# Shaping a minibinder against an *Anaerovibrio lipolyticus* ATPase

A methionine on a loop of the *Anaerovibrio lipolyticus* ATPase marked this binding site, meeting side chains from both the first and third helices of a 92-residue minibinder.

Target sequence: MENVIFLELLRRWGEVYVGKVDNLEVDFVAVQNGEPCYYQVAYTVIDDDGSILKRELAPLKRIKDYNKRFLITMDLAPKMSHDGITQIYALDWLMSGRS

Starting binder: SRRKLYLRIIKDLIQFVKDAKEIVDKLAKNVSKELRKEFDRTYREIMSALEKLKKEAEKAKSDKEGEELMKRARKLAKRMFIAAAIMKIANQ

The predicted pose of the binder on its target:
Amino acid sequence: MENVIFLELLRRWGEVYVGKVDNLEVDFVAVQNGEPCYYQVAYTVIDDDGSILKRELAPLKRIKDYNKRFLITMDLAPKMSHDGITQIYALDWLMSGRS
Amino acid sequence: SRRKLYLRIIKDLIQFVKDAKEIVDKLAKNVSKELRKEFDRTYREIMSALEKLKKEAEKAKSDKEGEELMKRARKLAKRMFIAAAIMKIANQ
């Protein structure tokens, strides 16, 4: 899953890195016109206690700039926000060509 | 037992594979007949394998079995995601 998203980000924007904030790793940082966008990727964030979602959101919650922050999952859910972090369905993201 | 969680995740991955087929069928109209046939074959193989994994998960007796089935289901969903990405790139 991460490999597909990395290659698609690289195809769209040309610059992709693994990020770091406060000793936490950000799965991908894509740079567009000198501005970063931040990505966390998981197959699912559904579990019995919410710990997967909390873990995936943690690096993105530490980012304090105005740049876009995404959580991409295969969970079938409406597009939603977690305090300014956009959760998006992986197929919608893949086929949109914009993020 | 976490069997209900595993079954929900496998059902969501089955729906993901179905969604990928539907979206590609609607949007990737400018691909070769050969690539289309390969995509359709890949879809059928993945769906057949996921349905077998769902049946195994219904019978699973341990969380260890459930986790192994989940790893196999995720690999199948990844294969479908790759297939969808190829169709997007090939679609002119």

Every structure and binding outcome here came from prediction, and none was measured. Each variant was compared with the parent sequence, meaning the best design up to that point. All swaps were in the binder.

## 1. Q15R and A77R

Q15, on helix 1, rested against target L76, and A77, on helix 3, against target M74. With both changed to arginine, predicted affinity worsened sharply.

No reliable binding pose emerged. A long, charged side chain may have fitted poorly where alanine met methionine, though either swap could have been responsible.

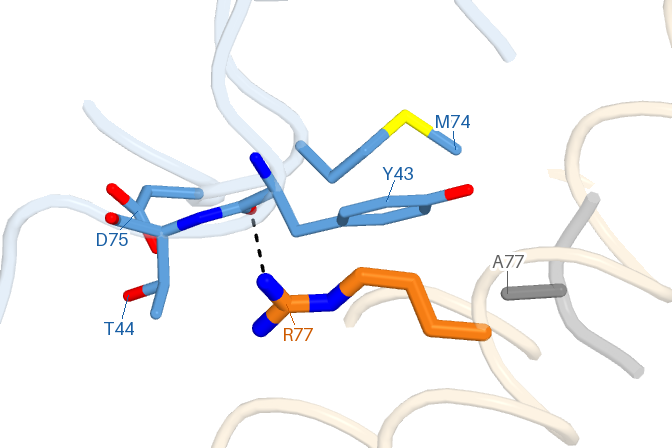
A77R near target Y43, M74 and D75, with the old side chain gray, the new one orange and target residues blue. Each close-up shows one of several predicted models, with close polar atoms joined by dashes; some don't hold up in repeat predictions, and the text doesn't count them.

## 2. R74Q

R74, on helix 3, leaned on target Y43. R74Q left the binder about as potent in the prediction, and the swap was not kept.

Glutamine still touched Y43, suggesting that this contact did not need a positive charge.

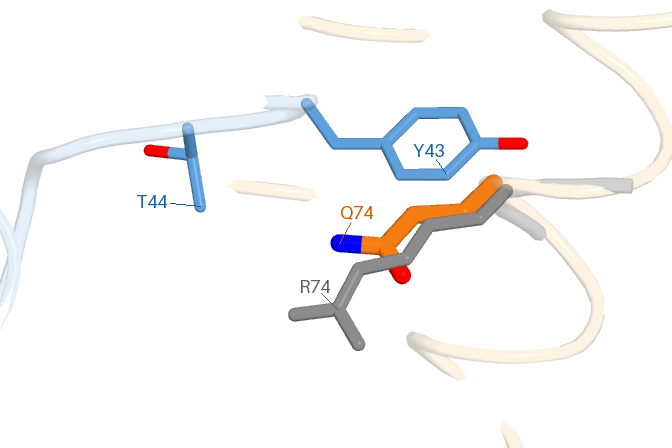
R74Q beside target Y43 and T44.

## 3. L5Y and F16Y

On helix 1, L5 met target I46 and D47, while F16 met target M74, Y89 and L91. The predicted effect of the two tyrosines was much weaker binding.

The binder could not be placed with confidence. Burying a hydroxyl without a partner is costly, which might have mattered at position 16, but so might the added bulk at position 5.

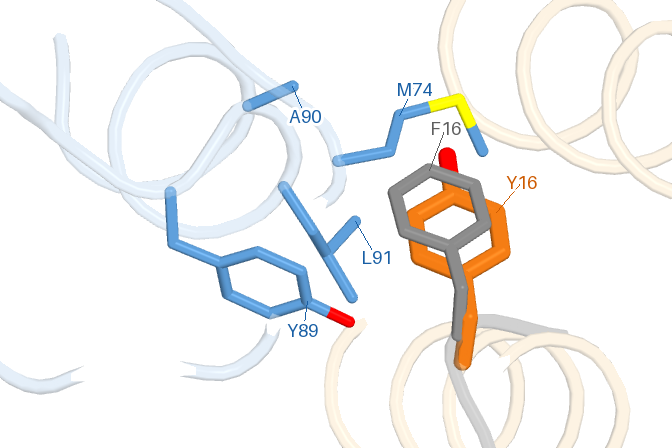
F16Y among target M74, Y89 and L91.

## 4. R8K

R8, on helix 1, lay against target I46. With lysine there, computed affinity worsened.

K8 still touched I46, so the contacts did not explain the loss. Keeping the charge was apparently not enough.

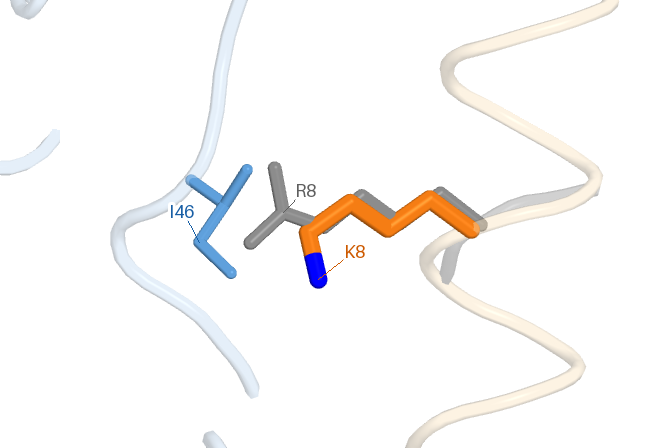
R8K next to target I46.

## 5. Q15R and A20S

Along helix 1, Q15 contacted target L76 and A20 contacted target L91. These swaps rendered the modelled binder far less potent.

Its pose became uncertain. Serine is more polar than alanine and may have suited the leucine poorly. However, Q15R also appeared in variant 1 and could have contributed to both losses.

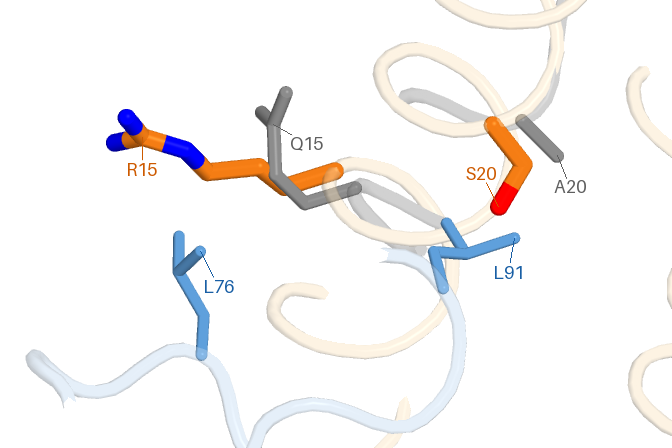
A20S and Q15R overlaid on the parent's pose, with target L76 and L91.

## 6. L5A and A77V

L5 on helix 1 touched target I46 and D47, and A77 on helix 3 touched target M74. The expected effect of the pair was much weaker binding.

No dependable complex was found. Alanine may have left a gap, or branched valine may have crowded the methionine.

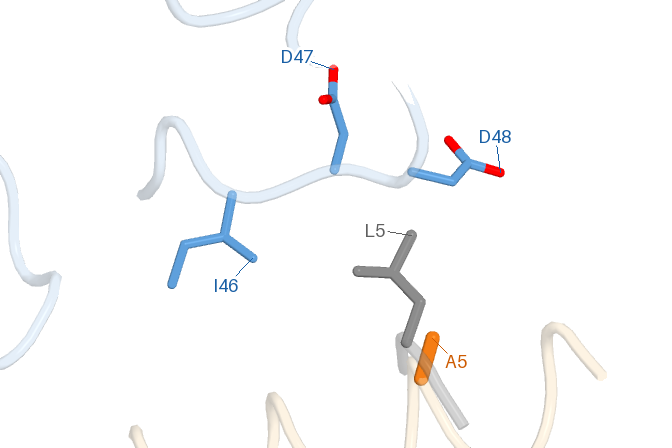
L5A overlaid on the parent's pose, with target I46, D47 and D48.

## 7. K88M

K88, on helix 3, formed a salt bridge with target E8 and a hydrogen bond to the backbone of target L94. It also touched the target's M95 and lay near its positive R11 and R12. With methionine substituted, predicted affinity fell steeply.

The pose was unresolved. Methionine could make neither polar bond, which probably outweighed any relief from charge repulsion.

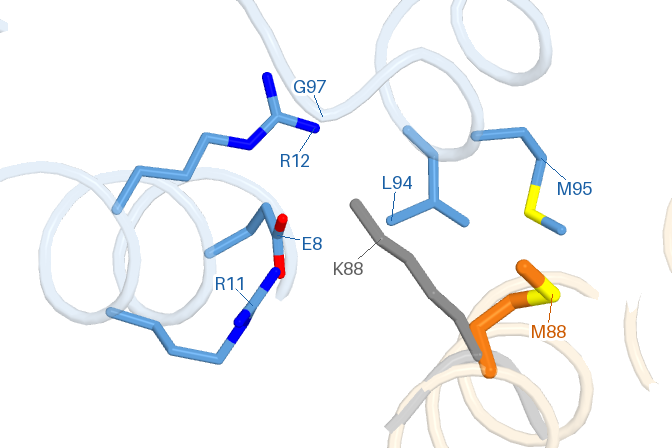
K88M overlaid on the parent's pose, with target E8, R11, R12, L94 and M95.

## 8. F16L

The ring of F16, on helix 1, nestled against target M74, Y89 and L91. F16L rendered the binder far less potent in the prediction.

No convincing pose remained. Because leucine is also hydrophobic, this single swap suggested that the ring's size and flat shape mattered.

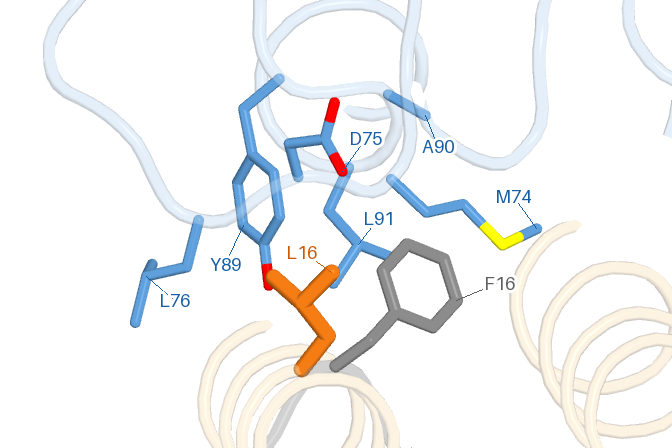
F16L overlaid on the parent's pose, with target M74, Y89 and L91.

## 9. D19E and F81L

D19, on helix 1, touched and hydrogen-bonded to target Y89. F81, on helix 3, sat among target M1, V4, I5, M74, A90, L91 and L94. The computed effect of swapping both was much weaker binding.

The new contacts could not be trusted. Leucine may have underfilled the hydrophobic pocket, or the longer glutamate may have misaligned the hydrogen bond.

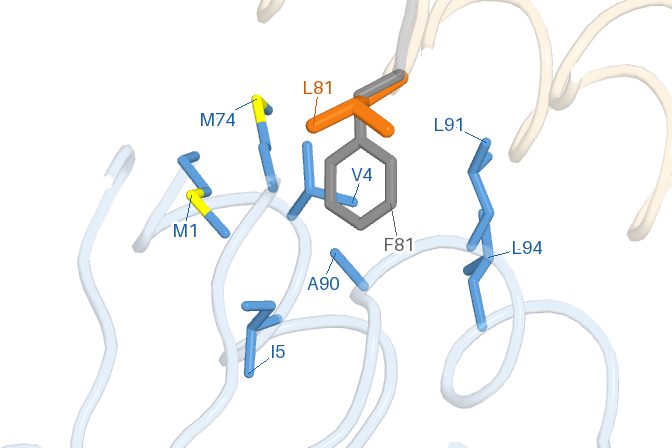
F81L overlaid on the parent's pose, with target V4, I5, M74, L91 and L94.

## 10. D12P and D19E

On helix 1, D12 lay near the like-charged target D75, and D19 bonded to target Y89. With these swaps, modelled affinity dropped greatly.

The binder had no clear placement. Proline lacks the backbone hydrogen that helices rely on and could have distorted helix 1, although D19E, shared with variant 9, remained a suspect.

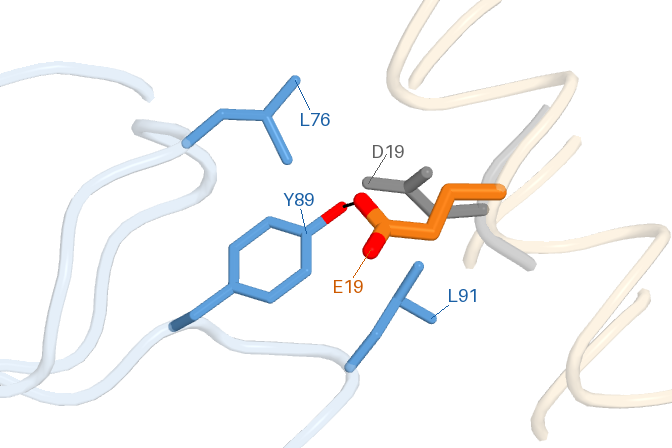
D19E near target L76, Y89 and L91.

## 11. E51R and R74Q

E51, on helix 2, had no lasting contact with the target, while R74, on helix 3, touched target Y43. Together the swaps rendered the binder far more potent in the prediction, and this variant became the parent sequence.

Q74 kept the Y43 contact and R51 made no consistent one, so the contacts did not explain the gain. Since R74Q alone had changed little, E51R probably contributed, by itself or in combination, perhaps through the binder's internal charge balance.

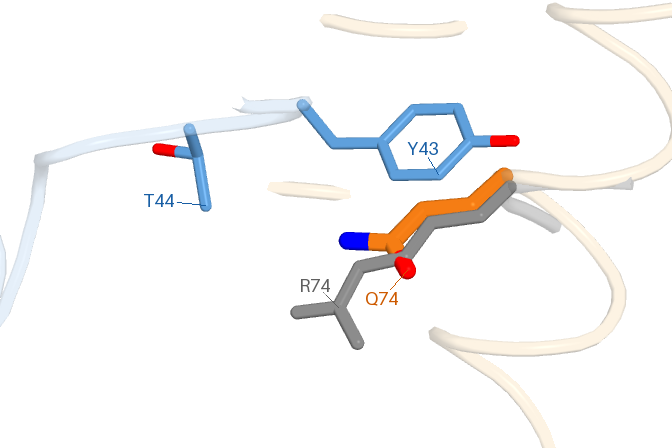
R74Q with target Y43 and T44.

## 12. L13F

L13, on helix 1, rested on target M74. The predicted effect of L13F was stronger binding, and it joined E51R and R74Q in the parent sequence.

F13 reached target Y43 as well as M74, and binder I9 gained a contact with target T44. The larger ring plausibly filled the space between the target loops more completely.

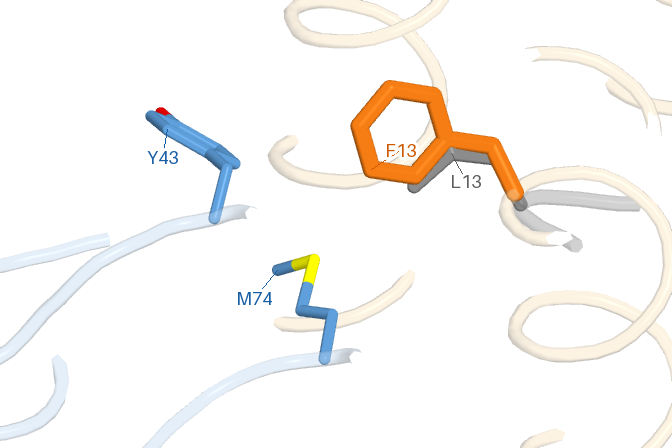
L13F beside target Y43 and M74.

## 13. K71E and Q74L

On helix 3, K71 made no persistent target contact, and Q74 touched target Y43. After both swaps, computed affinity worsened sharply.

No reliable pose was available to explain why. The charge reversal might have unsettled the helix, or position 74 might have preferred a polar side chain, as both arginine and glutamine are.

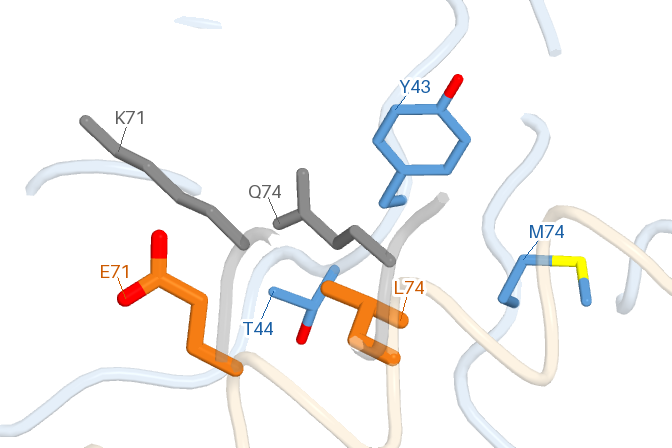
Q74L and K71E with target Y43, T44 and M74.

## 14. K88E

K88, on helix 3, still bonded to the target's E8 and L94 backbone, and lay against its L94 and M95. K88E rendered the modelled binder far less potent.

The complex became uncertain. Glutamate might have attracted target R11 and R12, but would have repelled E8 and, like methionine, could not donate the hydrogen bond. Both results pointed to lysine's amino group.

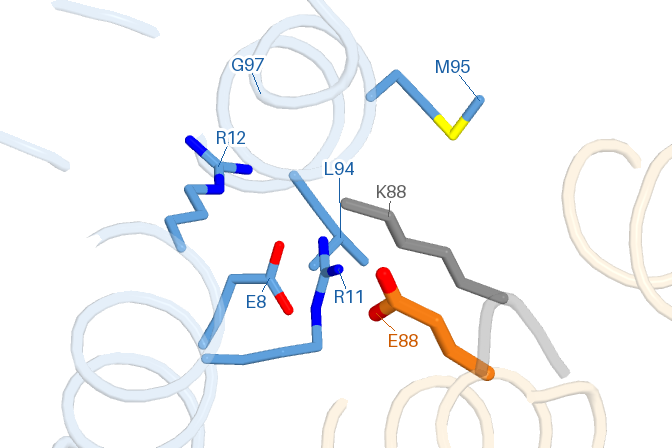
K88E near target E8, R11, R12 and L94.

## 15. R8N and F81M

R8, on helix 1, touched target I46, and F81, on helix 3, occupied the hydrophobic pocket. The expected effect of these swaps was much weaker binding.

No trustworthy pose emerged. Asparagine may have been too short, and methionine, like leucine earlier, lacked the rigid ring. Their effects could not be separated.

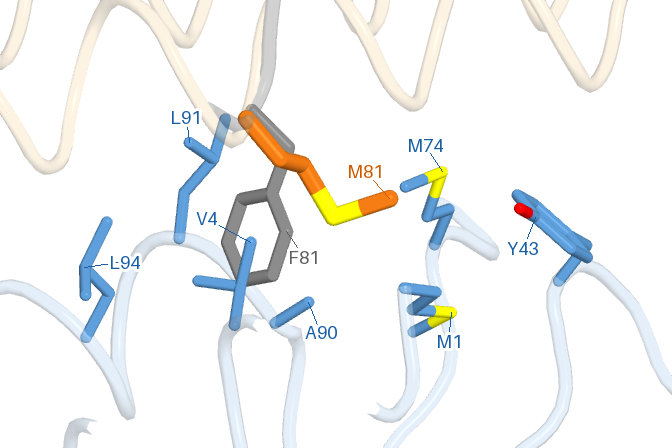
F81M overlaid on the parent's pose, with target M1, V4, M74, L91 and L94.

## 16. I9A and D12E

On helix 1, I9 contacted target T44, while D12 only grazed target I46. With this pair, predicted affinity fell greatly.

A9 lost its hold on the target, E12 lay near the negative target D75, and binder L5 and R8 both lost contact with target I46. Reduced packing and charge repulsion may have loosened this end of the helix.

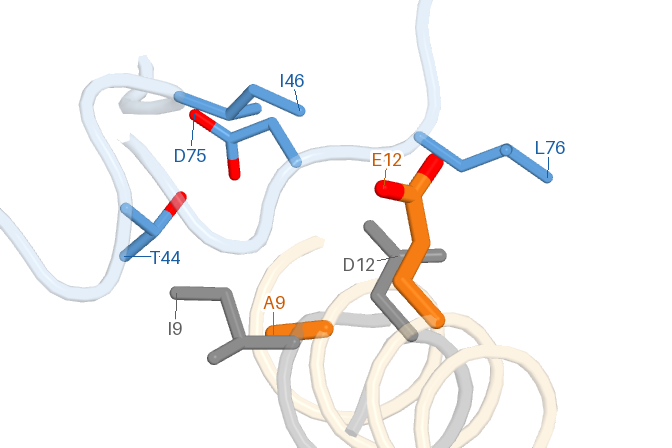
D12E and I9A with target T44, I46 and D75.

## What this target wanted from a binder

The best design was variant 12, carrying L13F, E51R and R74Q. It had a confidently modelled interface and was predicted to bind far better than the start.

Final binder: SRRKLYLRIIKDFIQFVKDAKEIVDKLAKNVSKELRKEFDRTYREIMSALRKLKKEAEKAKSDKEGEELMKRAQKLAKRMFIAAAIMKIANQ

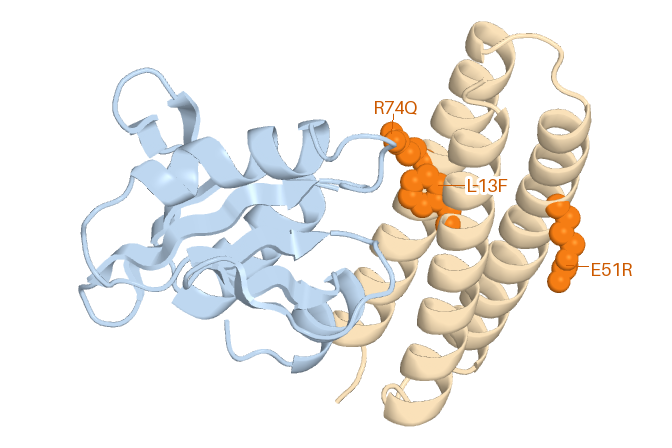
The final complex, with the target pale blue, the binder pale orange and side chains that differ from the start as orange spheres.

The predictions favored phenylalanines at binder positions 13, 16 and 81, gathered around target M74. Single swaps supported the first two, whereas F81 was changed only alongside other residues. They also favored lysine at 88, facing target E8 and the L94 backbone, and arginine at 8, against target I46. Position 74 accepted arginine or glutamine against target Y43, and glutamine did best with arginine at 51, outside the interface.

The favored design also kept hydrophobic L5 and I9, small A20 and A77, and D19 bonded to target Y89, although the evidence for these came only from paired swaps.

The predictions argued against shrinking F16, removing or reversing the charge of K88, and even the conservative R8K. Less certainly, they discouraged proline in helix 1, arginine at 15 and extra bulk at 77.